The target is a YolD-like family protein from Staphylococcus: MVLLNGVPFATIPEQYERLEQYIKDQTKIEKPILSQDQIEDINFRLSEKNSKSQKVEVQYFHDGHILSIYGSITKIDNWENTLYIKSHQNIISINLSNIYQID

The starting binder is a nanobody, numbered sequentially along its chain: EVQLQASGGGFVQPGGSLRLSCAASGSTSSINILGWFRQAPGKEREFVSAIWLFFNGNSYYADSVKGRFTISRDNSKNTVYLQMNSLRAEDTATYYCAPLGNIPDLEDFDYWGQGTQVTVSS

The site combines a target helix, carrying Tyr16, Leu19, Ile23 and Lys24, with a strand around His65 to Ser68. Binder framework residues Phe37, Phe47 and Tyr60 lie against the helix, while CDR1 and CDR2 reach the strand. All structures and shifts in binding described here are predictions, not measurements. Each trial modifies the template, meaning the best design so far.

## Trial 1: positions 54 and 110

With leucine in place of Phe54 and glutamate in place of Asp110, computed binding holds about level, and the template stays. In CDR2, Leu54 keeps the contact with target Ser68 and trades Gln59 for Leu67, suggesting that a ring is dispensable here. Position 110, in CDR3, has no lasting target contact either way.

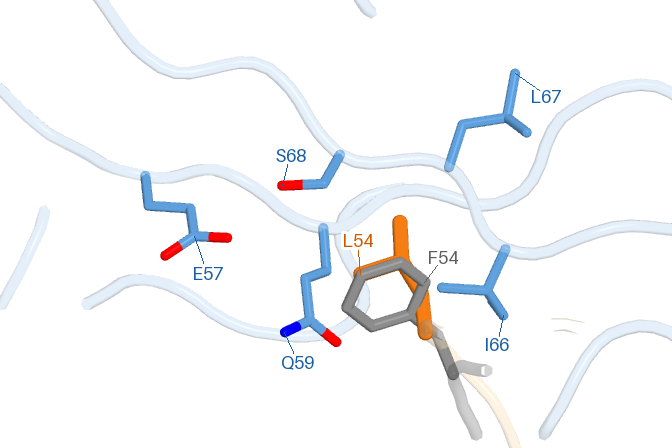
Leucine (orange) in place of Phe54 (gray), with target residues including Gln59, Leu67 and Ser68 in blue. The close-ups each come from a single predicted structure, whose polar contacts are dashed; the description keeps to bonds found in a majority of the models.

## Trial 2: position 32

Leucine in place of Asn32 lowers computed binding. This CDR1 asparagine rests against target Leu67 and hydrogen-bonds to the Ser68 backbone. The variant cannot be placed reliably, but leucine's side chain cannot form that bond, which may explain the decline.

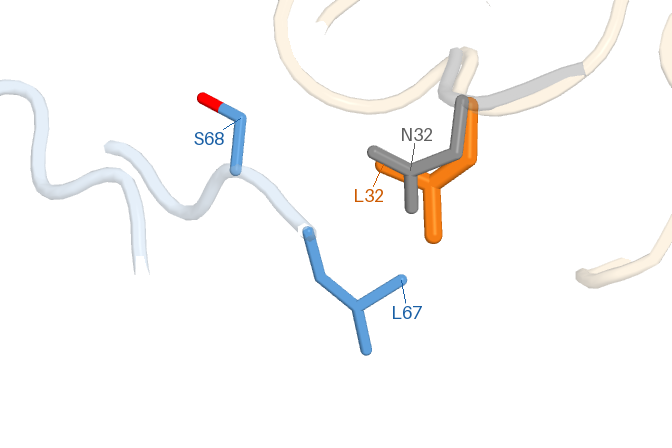
Leucine in place of Asn32, overlaid on the template's pose beside target Leu67 and Ser68.

## Trial 3: position 52

With serine in place of Trp52, computed binding goes down. The CDR2 tryptophan bridges the target's helix and strand, touching Lys24, His65 and Leu67 and hydrogen-bonding to Thr27. Serine is probably too small to span this gap, although the variant's pose is uncertain.

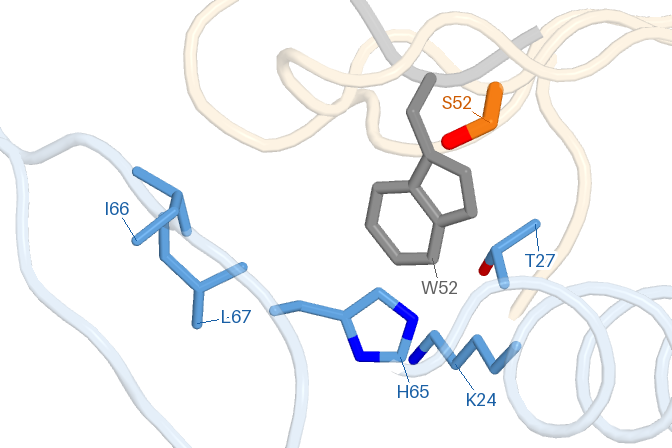
Serine in place of Trp52, near target Lys24, Thr27, His65 and Leu67.

## Trial 4: position 32

Arginine in place of Asn32 brings computed binding down, and no dependable pose emerges. Arginine can donate hydrogen bonds but may be too long to meet the target's Ser68 backbone as asparagine does. Alongside the leucine result, this suggests that both size and polarity matter.

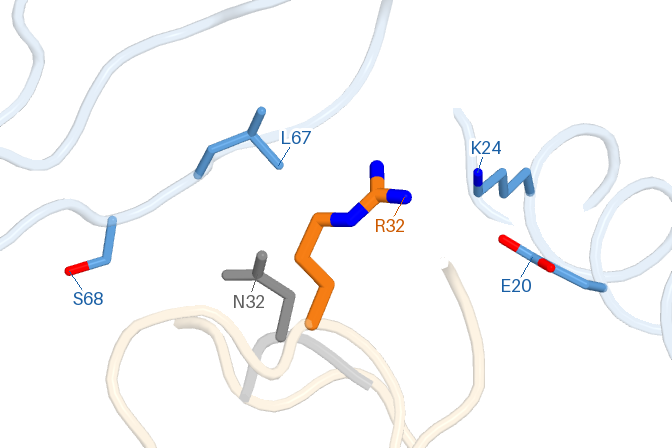
Arginine in place of Asn32, near target Glu20, Lys24, Leu67 and Ser68.

## Trial 5: positions 52, 54 and 104

Asparagine in place of Trp52, tyrosine in place of Phe54 and alanine in place of Pro104 together lower computed binding. The new contacts are unresolved. Loss of the bridging tryptophan is a plausible cause, given trial 3, but the changes cannot be separated.

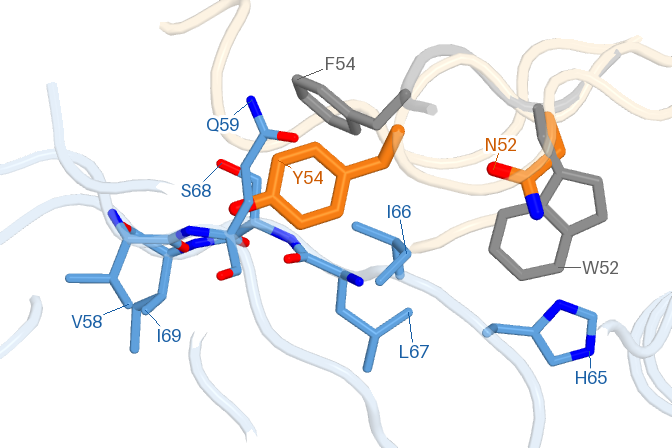
Asparagine in place of Trp52 and tyrosine in place of Phe54, overlaid on the template's pose near target Gln59, His65 and Leu67.

## Trial 6: positions 101 and 103

With histidine in place of Gly101 and valine in place of Ile103, computed binding goes up, and both CDR3 changes enter the template. His101 lies against target Glu20, which glycine only grazes, and Val103 brushes target Tyr16, where isoleucine makes no stable contact. A polar ring may suit the acidic glutamate, though neither change is tested alone.

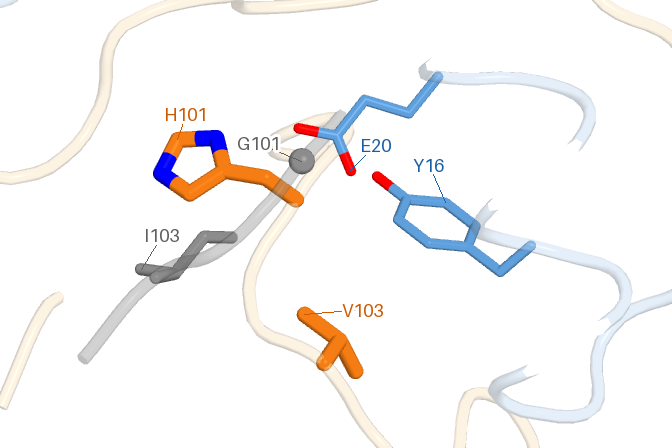
Histidine in place of Gly101 and valine in place of Ile103, with target Tyr16 and Glu20.

## Trial 7: position 54

Threonine in place of Phe54 raises computed binding and is carried forward. Whereas phenylalanine leans on target Gln59 and Ser68, threonine sits against Ile66 and hydrogen-bonds to its backbone. The binder's Ser29 backbone also gains a bond to target Ser68. A small hydroxyl-bearing side chain seems well matched to the strand's exposed backbone.

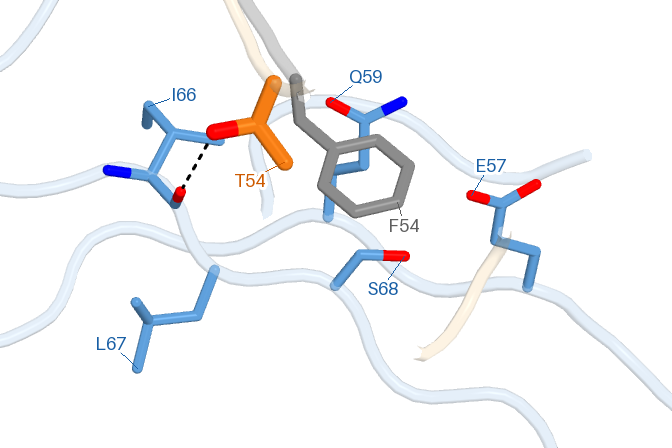
Threonine in place of Phe54, near target Gln59, Ile66 and Ser68.

## Trial 8: position 109

Valine in place of Phe109 sends computed binding sharply down, leaving no trustworthy pose. Phe109 has no persistent target contact, so contacts do not explain the loss. Its ring may support the fold of CDR3.

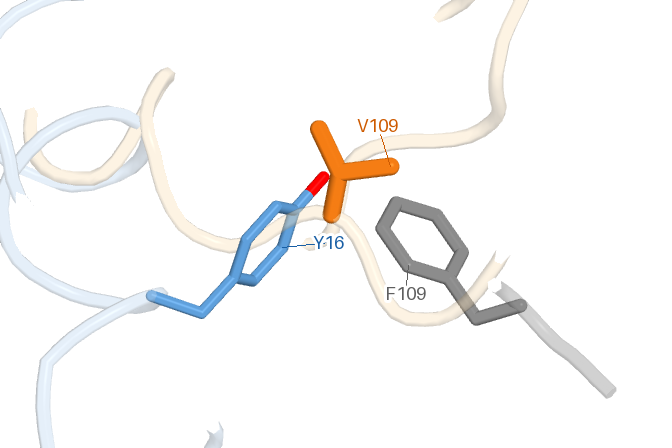
Valine in place of Phe109, overlaid on the template's pose with target Tyr16.

## Trial 9: position 101

With phenylalanine in place of His101, computed binding falls steeply. The new ring still meets target Glu20, but binder Leu100 loses target Ile23 and binder Tyr60 loses target Leu4. Gains elsewhere, including binder Trp112 against target Tyr16, do not compensate. A nonpolar ring is probably a poorer neighbor for the carboxylate.

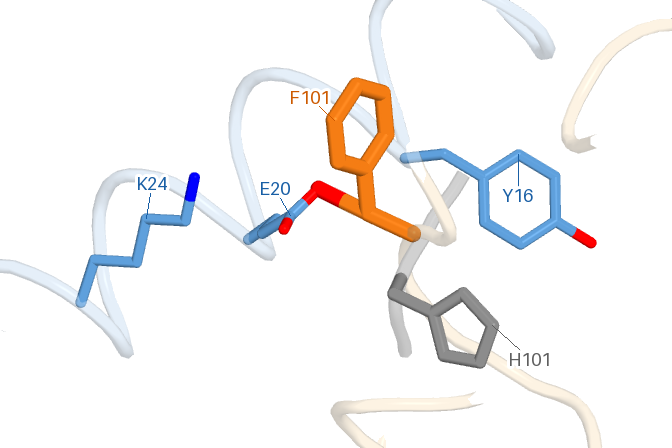
Phenylalanine in place of His101, near target Tyr16, Glu20 and Lys24.

## Trial 10: positions 52, 55 and 101

Arginine in place of Trp52, valine in place of Phe55 and glycine in place of His101 take computed binding far down. The variant has no settled pose. It lacks the bridging tryptophan, the histidine beside target Glu20 and the ring that touches target Ile29, Pro32, Ile66 and Tyr100, and any of these losses could contribute.

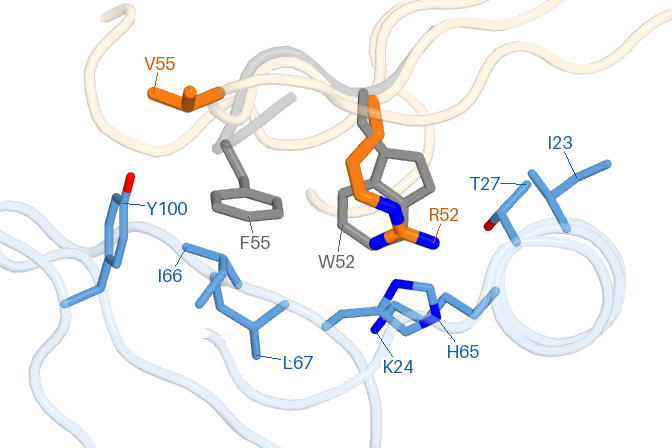
Arginine in place of Trp52 and valine in place of Phe55, overlaid on the template's pose near target Lys24, Ile66 and Tyr100.

## Trial 11: position 55

Isoleucine in place of Phe55 causes a large drop in computed binding. The CDR2 phenylalanine occupies a hydrophobic patch formed by target Ile29, Pro32, Ile66 and Tyr100. Isoleucine's placement is uncertain, but hydrophobicity alone appears insufficient: a branched side chain may fit poorly where a flat ring lies.

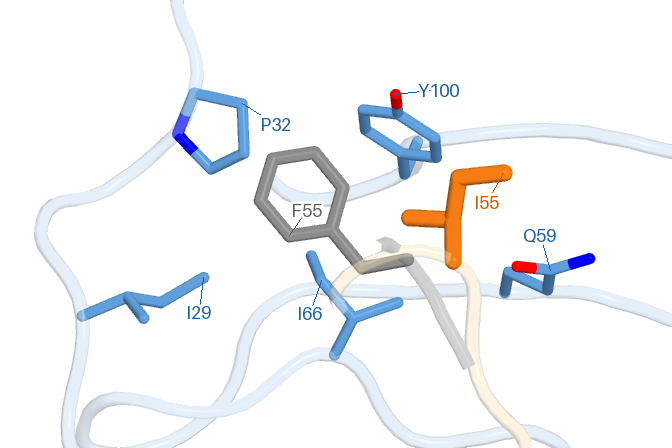
Isoleucine in place of Phe55, near target Ile29, Pro32, Ile66 and Tyr100.

## Trial 12: position 55

With proline in place of Phe55, computed binding goes down heavily, and the complex cannot be modelled with confidence. Besides removing the ring from the hydrophobic patch, proline restricts the backbone and lacks an amide hydrogen, which may distort CDR2.

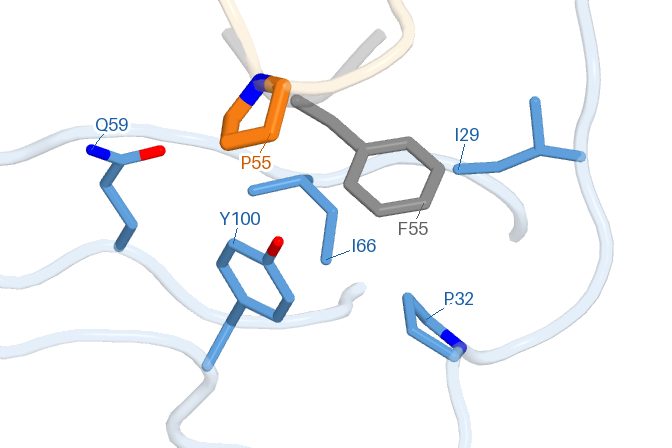
Proline in place of Phe55, overlaid on the template's pose near target Ile29, Pro32, Ile66 and Tyr100.

## Trial 13: positions 28, 29 and 55

Aspartate in place of Thr28, methionine in place of Ser29 and glycine in place of Phe55 lift computed binding, and all three join the template. Gly55 gives up the hydrophobic patch but hydrogen-bonds through its backbone to target Gln59. Binder Asn56 gains a hydrogen bond to target Tyr100, while binder Thr54 and Val103 settle against target Gln59 and Tyr16, respectively.

In CDR1, Asp28 skims target Tyr70 and His88, and Met29 loses serine's contacts with target Glu57 and Ser68. Glycine's flexibility may permit a polar fit unavailable to isoleucine or proline, but the gain belongs to the three changes together.

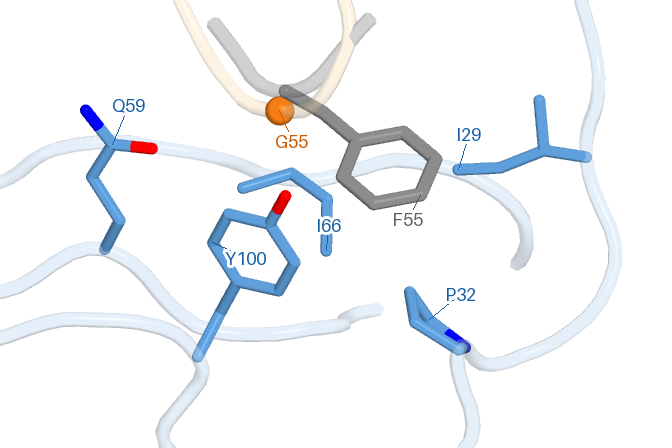
Glycine in place of Phe55, near target Gln59, Ile66 and Tyr100.

## Trial 14: positions 52, 54 and 55

With glutamine in place of Trp52, histidine in place of Thr54 and tyrosine in place of Gly55, computed binding drops sharply. No reliable pose shows why. The changes remove both the tryptophan bridge and the threonine that bonds to target Ile66, and the added bulk may crowd target Gln59.

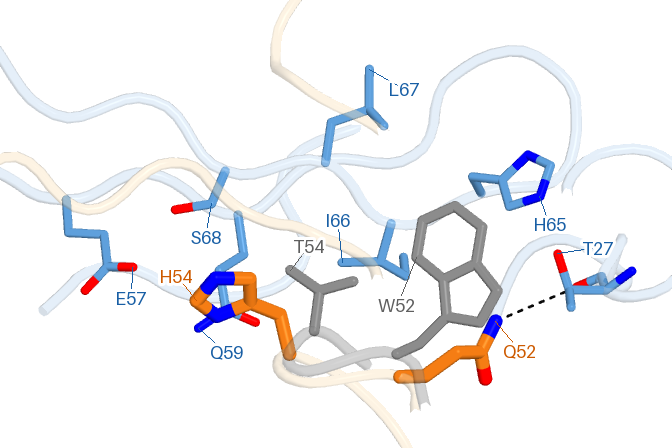
Glutamine in place of Trp52 and histidine in place of Thr54, near target Thr27, Gln59 and Ile66.

## Trial 15: positions 55 and 58

Asparagine in place of Gly55 and serine in place of Asn58 push computed binding far down. Asn55 loses the bond to target Gln59 and only brushes Ile66. The shorter Ser58 still touches target Thr27 but no longer bonds to its backbone. Binder Trp52 and Thr54 also lose contacts, suggesting a loosening of CDR2 that a new bond from binder Ser30 to target Glu57 cannot offset.

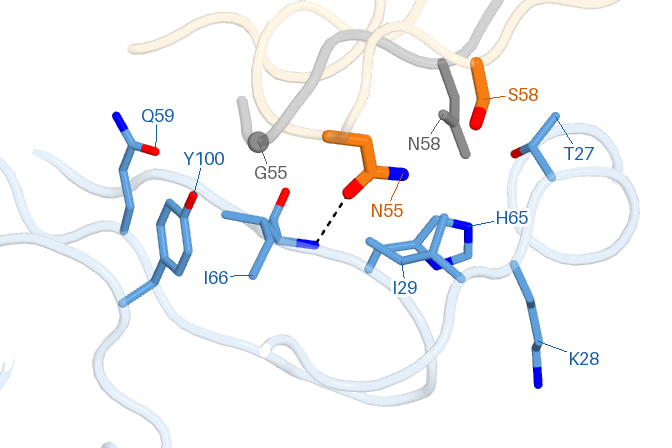
Asparagine in place of Gly55 and serine in place of Asn58, near target Thr27, Gln59 and Ile66.

## Trial 16: positions 54, 103 and 105

With tyrosine in place of Thr54, leucine in place of Val103 and glycine in place of Asp105, computed binding goes down. Tyr54 touches the same target residues as threonine but lacks the bond to the Ile66 backbone, and binder Gly55 and Asn56 lose their hydrogen bonds to the target too. Leu103 slips off target Tyr16, while position 105 makes no lasting contact either way. The losses in both loops may contribute.

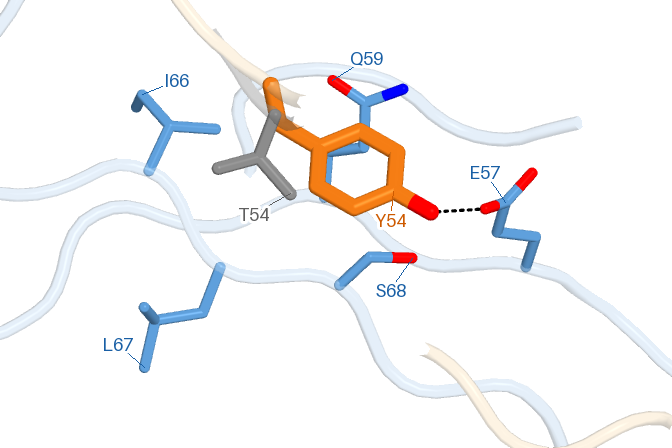
Tyrosine in place of Thr54, near target Gln59, Ile66 and Ser68.

## The final design and the target's preferences

The best design overall comes from trial 13: EVQLQASGGGFVQPGGSLRLSCAASGSDMSINILGWFRQAPGKEREFVSAIWLTGNGNSYYADSVKGRFTISRDNSKNTVYLQMNSLRAEDTATYYCAPLHNVPDLEDFDYWGQGTQVTVSS

It carries Asp28, Met29, Thr54, Gly55, His101 and Val103. Its computed binding is far above that of the starting nanobody, and its interface is predicted with moderate confidence.

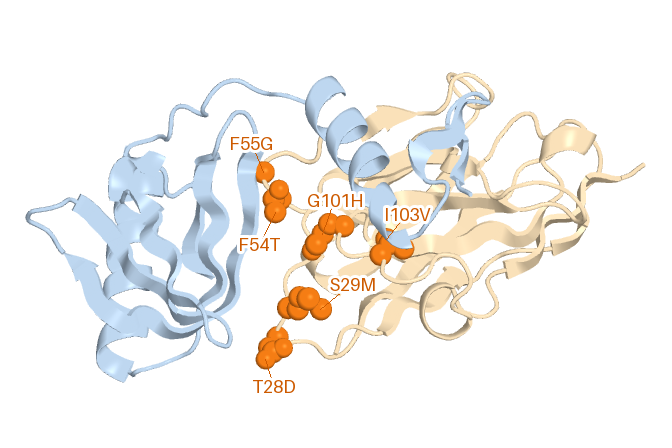
The final complex, with the target pale blue, the binder pale orange and side chains that differ from the start as orange spheres.

The predictions favor hydrophobic cover for the target helix: binder Phe37, Phe47, Tyr60, Leu100, Val103 and Leu106 against target Tyr16, Leu19, Tyr22 and Ile23. Backbone bonds from binder Arg45 and Phe47 to target Leu3 extend the interface, although no trial varies the framework.

Toward the target strand, they favor the large Trp52 as a bridge, surrounded by compact hydrogen-bonding residues. Binder Asn32, Thr54 and Asn58 reach the target backbone at Ser68, Ile66 and Thr27, respectively. Gly55, favored in combination with Asp28 and Met29, bonds to target Gln59, and binder Asn56 to target Tyr100. At binder position 101, histidine is preferred to phenylalanine, though it is not among the final model's steady contacts.

The predictions argue against replacing the binder's Trp52, putting leucine or arginine at 32, or putting isoleucine or proline at 55. Rings at 54 fare worse than threonine, with only phenylalanine compared in isolation. Shrinking Phe109 to valine is also disfavored, even though that residue makes no lasting contact with the target.